# Editing a nanobody against a DUF4397 domain-containing protein

The site on this DUF4397 domain-containing protein from Actinomycetes posed a problem of mixed chemistry. Its strands placed valine and isoleucine side chains among acidic and basic ones, while adjoining loops offered an arginine, hydroxyls and backbone groups. A binder had to cover the nonpolar surface while compensating the polar groups for the water it displaced.

Target sequence: MTQLEIIRVSRLTGSLVPMSVWIDSQQVGTLGSGGSLKHIVTPGVHRVACGLDQAGSKAGAEEFDVSAGRRLVIVVSLSKWNGKPSFSAEYA

Starting nanobody: EVQLVESGGGQVETGGSLRLSCQASGSISSIIFMAWFRQRPGKEREFVATIEWDDGSATYGSSVKGRFTISRDNAKSTVYLQMNSLKPEDTAVYYCYAEYSGRGSWGQGTQVTVSS

Predicted starting complex, target first:
């Protein structure tokens, strides 16, 4: 089973505001600080976008190439200055 | 590039305490924050605690708040996790995480086992 796992780091800035998570232009959920979600994907390149404002401010996105049968864990932190996401990925 | 080495894991009885350490090396001047995560058997990796590298402010997961304390010693480039009032459900591999310049590094993990 090929999966993305998205984990939001709990930081003080924006901690009460849900973070929207989009995979391949579909909203797959929202995460509070410290929250996580998993999403089954096909092997290959997928675009992950995150932001605190769902409508017109997907504040950042990155593409990740996910190997078949692996779970790629993506840690998302939001800048305490401007809310821009940083992504750090590693297989589980 | 930051390298992380955890230590301090082990076996302890319910109600006991352990202190984990995570020493950072490499490009440590670029660290923005450090954190602890854990992965319980059969579960997803979950957030435990964060410490901001600039001012030392800390944030905790709800399941550990009041029992665990994250702290740092910047002179030693080390982050600690003091775990008190341990329960069997705290049994997990604990991972240190550092974020720097839009990148992250994980340690190899240290096993904590809490027995009844």
């Amino acid at each position: 089973m090929t999966q993305l796992e998205i984990i939001r780091v709990s930081r003080l800035t924006g901690s009460l505001v849900p973070m929207s998570v989009w995979i391949d232009s579909q909203q797959v959920g929202t995460l509070g600080s410290g929250g996580s979600l998993k999403h089954i994907v096909t092997p290959g390149v997928h675009r992950v976008a995150c932001g605190l404002d769902q409508a017109g401010s997907k504040a950042g996105a990155e593409e990740f190439d996910v190997s078949a049968g692996r779970r790629l864990v993506i840690v998302v932190s939001l800048s305490k200055w401007n809310g821009k996401p940083s992504f750090s990925a590693e297989y589980a | 590039e930051v390298q992380l080495v955890e230590s301090g894991g082990g076996q302890v009885e319910t109600g006991g305490s352990l202190r984990l350490s995570c020493q950072a090396s490499g490009s440590i001047s670029s660290i923005i924050f450090m954190a602890w995560f854990r992965q319980r058997p059969g579960k997803e990796r979950e957030f435990v605690a964060t410490i901001e590298w600039d001012d030392g402010s800390a944030t905790y997961g709800s399941s550990v708040k009041g029992r665990f304390t994250i702290s740092r010693d910047n002179a030693k480039s080390t982050v600690y996790l003091q775990m008190n009032s341990l329960k069997p459900e705290d049994t997990a591999v604990y991972y240190c995480y550092a974020e720097y310049s839009g990148r992250g590094s994980w340690g190899q993990g240290t096993q904590v086992t809490v027995s009844s």

All structures and outcomes below were predicted by computation, and none was checked in an experiment. Residues are numbered sequentially along each chain, not by an antibody scheme, and belong to the nanobody unless marked as the target's.

In the starting model, framework residues F37 and F47 lay against target I7 and target S10 and G34, respectively, and all three CDR loops touched the site. Each step edited the incumbent, meaning the best design up to that point.

## Step 1: E52→S

With E52→S in CDR2, computed binding went down sharply. E52 had formed salt bridges with target R11 and K80, whereas the variant could not be placed reliably. Serine is short and neutral, so the loss of charge pairing was a likely cause.

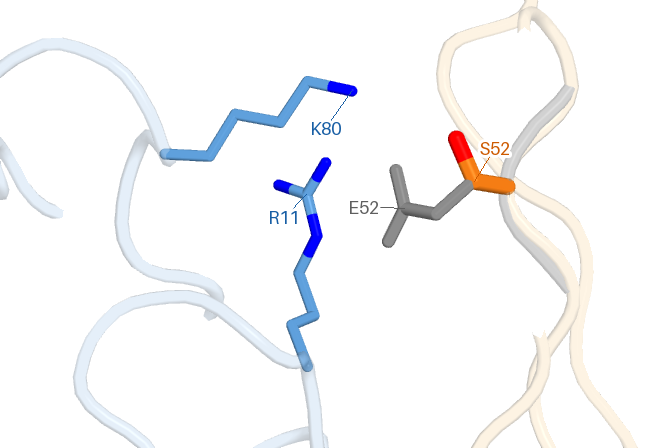
E52→S overlaid on the earlier pose, with the old side chain in gray, the new one in orange, and target R11 and K80 in blue. Each close-up shows one of several predicted models, with close polar atoms joined by dashes; a bond that most other predictions lack is treated as absent in the text.

## Step 2: D54→H

The CDR2 edit D54→H was inferior by the score. It removed a salt bridge to target K80 and left the binding geometry uncertain. Histidine, mostly uncharged at neutral pH, probably made a poor substitute for a carboxylate beside lysine.

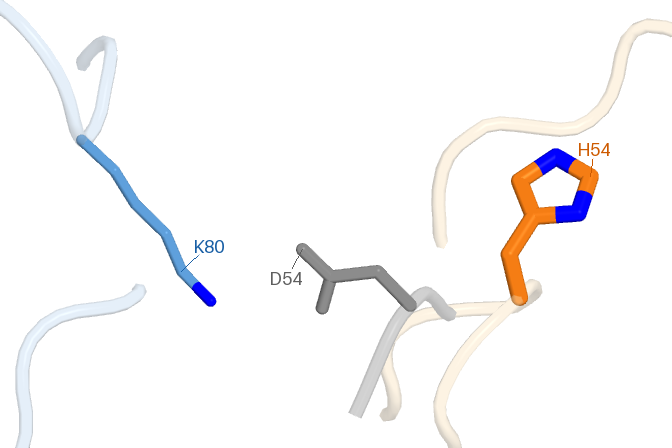
D54→H beside target K80.

## Step 3: T50→G, D54→L and R103→N

Combining T50→G and D54→L in CDR2 with R103→N in CDR3 made the modelled interface deteriorate greatly. T50 had hydrogen-bonded to the backbone of target S10, D54 had paired with target K80, and R103 had grazed target S88. No dependable pose emerged. Neither glycine nor leucine could supply the former polar side-chain contacts, but the effects of the edits were not separable.

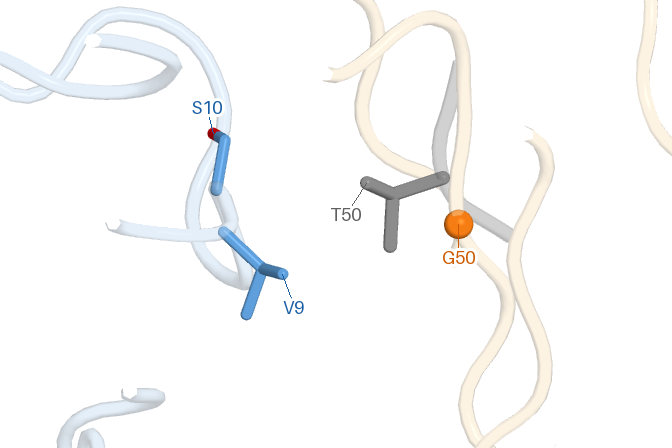
T50→G with target V9 and S10.

## Step 4: I32→T, E52→K and E99→D

Together, I32→T, E52→K and E99→D were expected to hurt badly. In the incumbent, I32 of CDR1 lightly touched target R11, E52 bridged target R11 and K80, and E99 of CDR3 hydrogen-bonded to target S77. The variant's placement was unresolved. Reversing a charge beside two basic residues plausibly caused repulsion, although the other edits may have contributed.

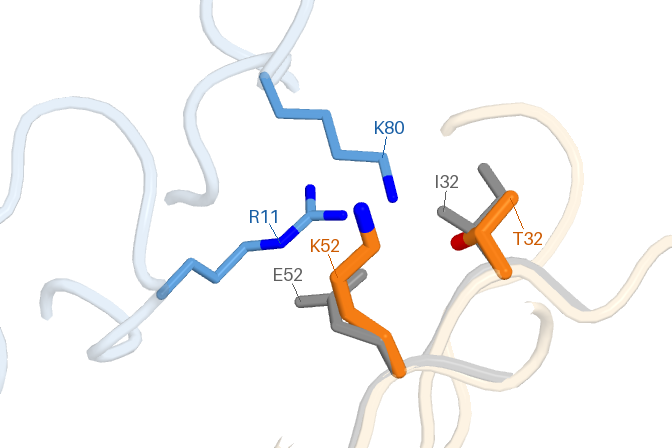
E52→K and I32→T overlaid on the earlier pose, with target R11 and K80.

## Step 5: T50→D, S57→K and G102→A

The variant carrying T50→D, S57→K and G102→A was far inferior by the score. S57 in CDR2 had lacked a steady partner and G102 in CDR3 had only brushed target F87, leaving the bond from T50 to target S10 as the clearest contact at stake. Without a trustworthy pose or separate edits, the cause stayed open. The starting design remained the incumbent.

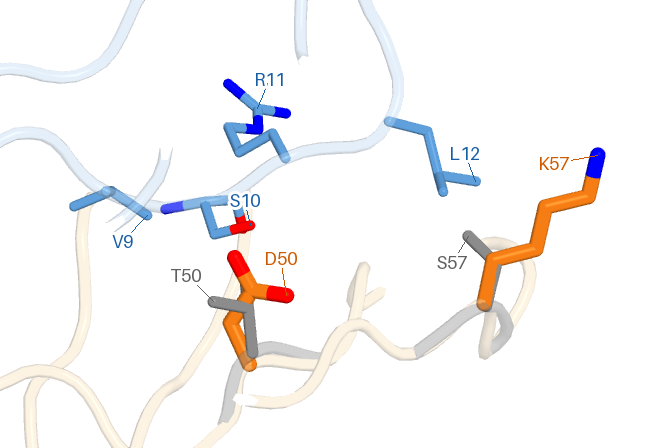
T50→D and S57→K overlaid on the earlier pose, with target V9 through L12.

## Step 6: S57→R, T59→N and G102→R

After S57→R, T59→N and G102→R, computed binding went up substantially, and all three edits were carried forward. Where T59 had rested against target S10, N59 hydrogen-bonded to the backbone of target S10 and L12 and lay against target R11. R102 replaced a glancing contact at target F87 with a salt bridge to target E62 and a backbone-to-backbone hydrogen bond with target A89. R57, like the serine before it, had no steady contact.

Elsewhere, R45 and R103 gained salt bridges to target E5 and E90, respectively, and E99 gained a hydrogen bond to target S88 as G104 lost its own. Better charge complementarity offered a plausible explanation, but no single edit could be credited.

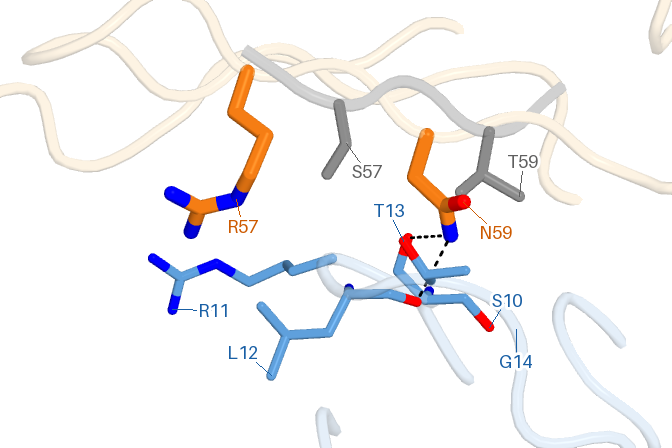
T59→N and S57→R with target S10 through G14.

## Step 7: G104→L

G104→L in CDR3 caused the modelled interface to deteriorate severely. The glycine had made only marginal contact with target A89 and E90, and the leucine variant had no well-defined pose. The position may have lacked room for a side chain, or needed a backbone conformation that favors glycine.

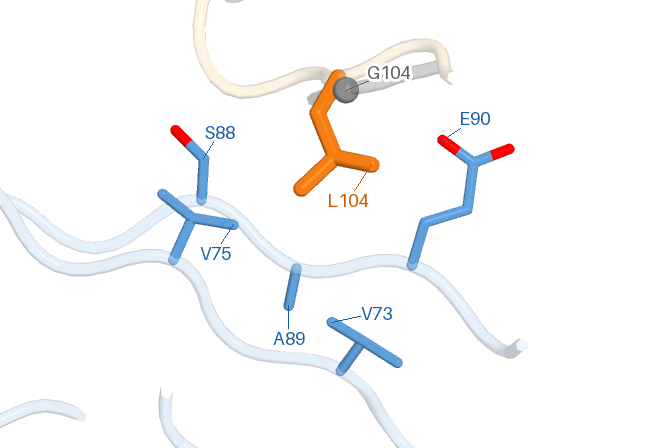
G104→L with target V73, V75, S88, A89 and E90.

## Step 8: F33→Y, S101→R and R102→Y

Computed binding went down steeply with F33→Y, S101→R and R102→Y. F33 of CDR1 had packed against target V9 and R11, S101 had skimmed target S88, and R102 had engaged target E62 and A89. The variant could not be positioned with confidence. Losing the arginine's salt bridge was one possible cause, and adding a hydroxyl near target V9 was another.

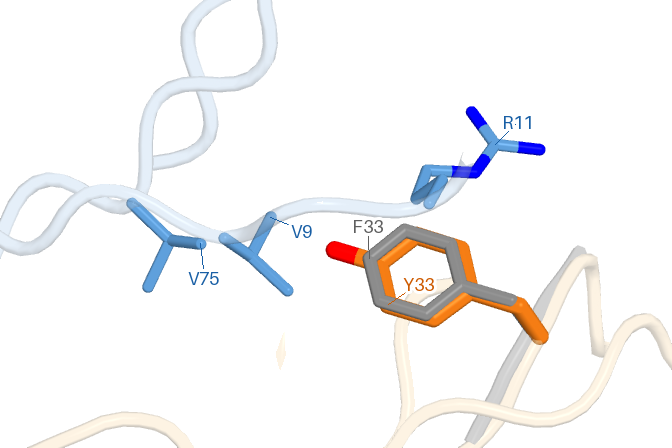
F33→Y overlaid on the earlier pose, with target V9, R11 and V75.

## Step 9: I32→D

I32→D left computed binding essentially unchanged and was not retained. Aspartate, like isoleucine, only grazed target R11. No salt bridge formed, suggesting that this position was too peripheral to exploit the nearby positive charge.

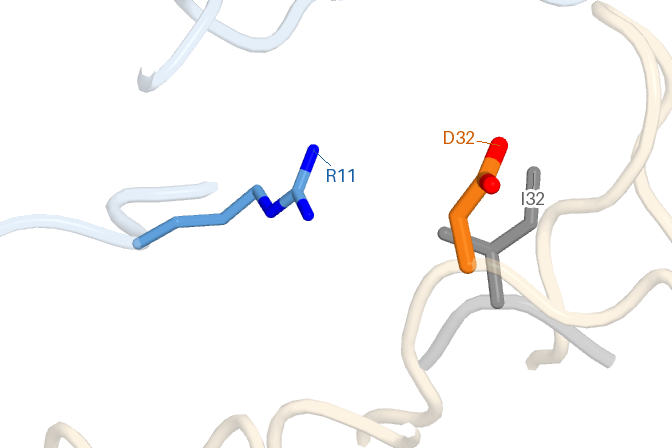
I32→D beside target R11.

## Step 10: T50→W, N59→F and R102→Q

The combination of T50→W, N59→F and R102→Q was expected to hurt considerably. T50 and N59 had hydrogen-bonded to the target backbone around S10, and R102 had paired with target E62. No reliable pose remained. The aromatic rings may have crowded the target loop, and glutamine lacked the charge for a salt bridge, but neither effect was isolated.

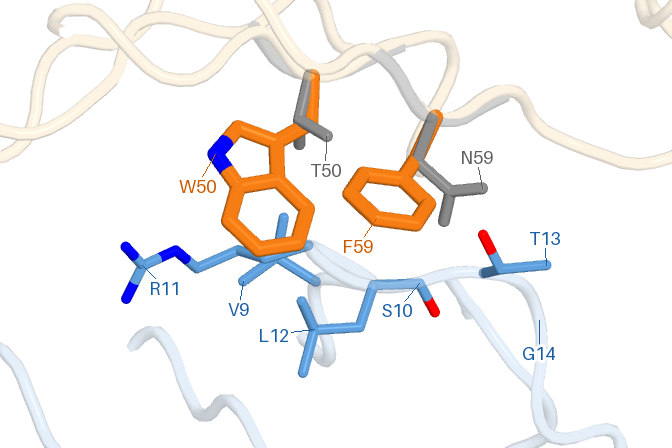
N59→F and T50→W overlaid on the earlier pose, with target V9 through G14.

## Step 11: E99→N

With E99→N in CDR3, the modelled interface improved greatly, and the variant became the incumbent. N99 kept the hydrogen bond to target S88, though not the glutamate's packing against it. New hydrogen bonds joined the S101 backbone to target S88, and both the G104 backbone and W106 to target E90, while R103 lost its salt bridge to that residue. The shorter, neutral amide may have let CDR3 settle against the target strand without the cost of burying a charge.

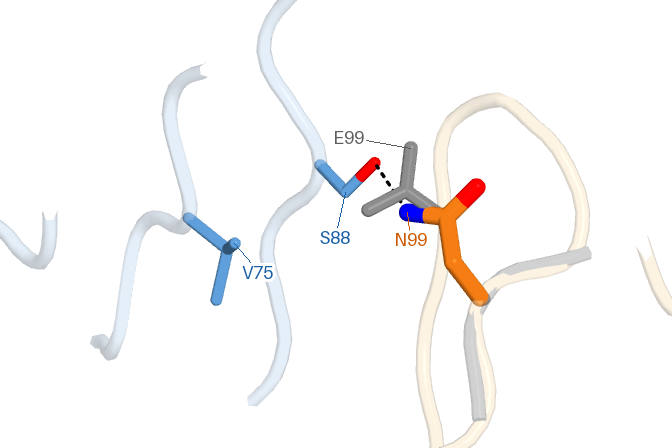
E99→N with target V75 and S88.

## Step 12: N59→T

The reversion N59→T was about level by the score, so N59 stayed. Asparagine had hydrogen-bonded to target S10, L12 and T13, whereas threonine simply packed against target S10, R11 and L12. Those bonds apparently brought little net benefit in this background, perhaps because they only replaced bonds to water.

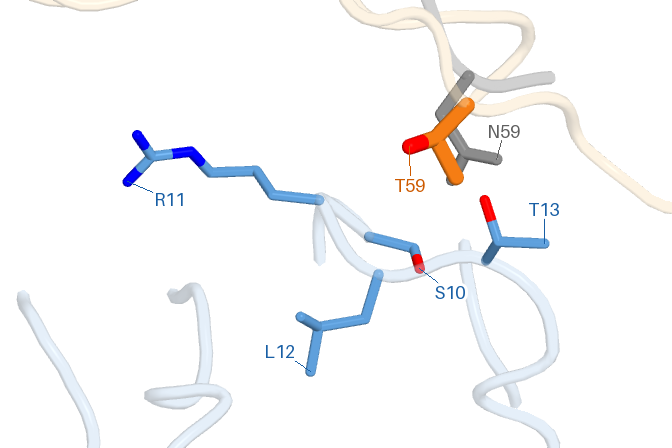
N59→T with target S10 through T13.

## Step 13: N99→G

N99→G sent computed binding far down. The side chain that had hydrogen-bonded to target S88 was gone, and the pose became uncertain. Glycine may also have left a gap or loosened CDR3, so the earlier gain at this position was unlikely to reflect charge removal alone.

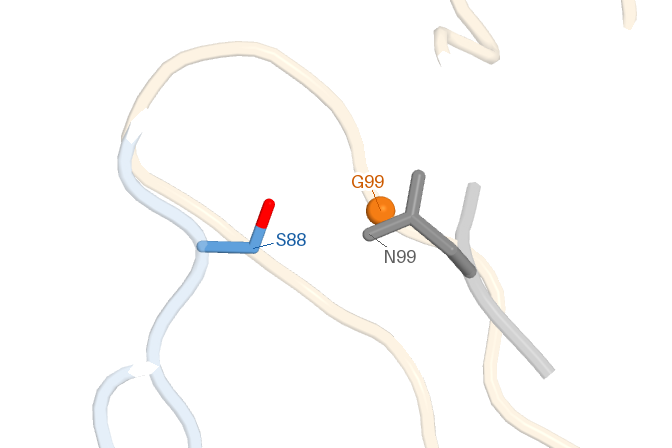
N99→G beside target S88.

## Step 14: I32→W, F33→Y and E52→Y

Introducing I32→W, F33→Y and E52→Y gave a design much inferior by the score. All three positions had bordered target R11: I32 loosely, F33 through packing that extended to target V9, and E52 through a salt bridge. The variant found no convincing placement. Loss of the acid was consistent with step 1, although added bulk could also have mattered.

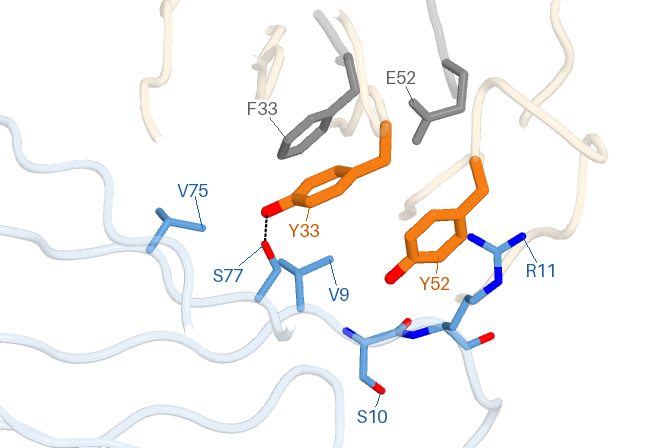
F33→Y and E52→Y with target V9, S10, R11, V75 and S77.

## Step 15: I32→D, E52→W and R102→W

The modelled interface deteriorated heavily under I32→D, E52→W and R102→W. The tryptophans removed the charges that had paired with target R11 and E62, and the pose was undetermined. Because I32→D alone had been neutral in an earlier incumbent, one or both tryptophans were the likelier cause.

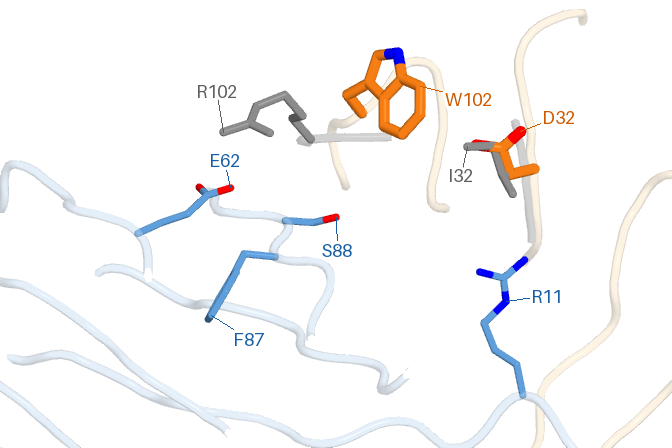
R102→W and I32→D overlaid on the earlier pose, with target R11, E62, F87 and S88.

## Step 16: T50→D

On its own, T50→D was expected to hurt severely. Threonine had hydrogen-bonded to the backbone of target S10, and the aspartate variant had no credible pose. A carboxylate cannot donate a hydrogen bond as a hydroxyl does and is costly to bury, which may also help explain step 5.

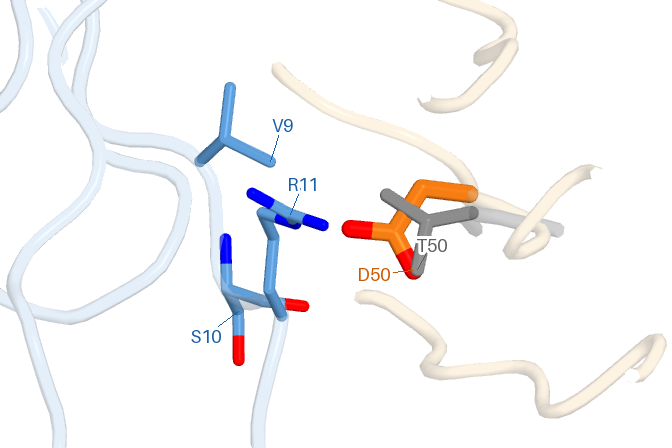
T50→D with target V9, S10 and R11.

## The final design: S57→R, T59→N, E99→N and G102→R

The design from step 11 was the best overall. It was far superior to the start by the score, and its interface was predicted with confidence.

Final nanobody: EVQLVESGGGQVETGGSLRLSCQASGSISSIIFMAWFRQRPGKEREFVATIEWDDGRANYGSSVKGRFTISRDNAKSTVYLQMNSLKPEDTAVYYCYANYSRRGSWGQGTQVTVSS

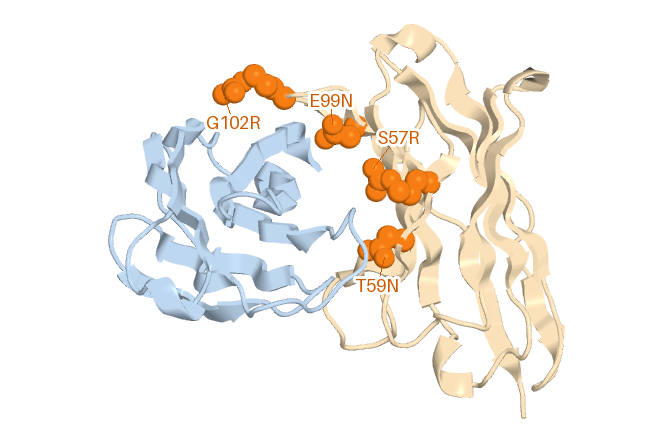
The final complex, with the target in pale blue, the nanobody in pale orange and the side chains that differ from the start as orange spheres.

## What the predictions favored

At the target's S10 to T13 loop, the predictions favored a small neutral hydroxyl at nanobody position 50 and an acid at 52, facing target R11. Position 59 accepted asparagine or threonine, and position 32 isoleucine or aspartate. R57 reached the backbone of target R11 in the final model but was never tested alone. Aspartate was preferred to histidine at 54 early on, although its salt bridge was absent from the final interface.

Along target S88 to E90, the models favored a compact amide at 99, glycine at 104 and hydrogen bonds from the CDR3 backbone. Arginines at 102 and 45 complemented target E62 and E5, though the support for R102 came only from combined edits. F33, F37, F47, Y97 and W106 covered the nonpolar patch of target I7, V9, V73 and V75; of these aromatics, only F33 was varied, and never alone.

The predictions argued against removing the acid at 52, placing one at 50, stripping the side chain from 99 or putting leucine at 104. Every combination that introduced a new aromatic side chain at 33, 50, 52, 59 or 102 also lowered computed binding sharply.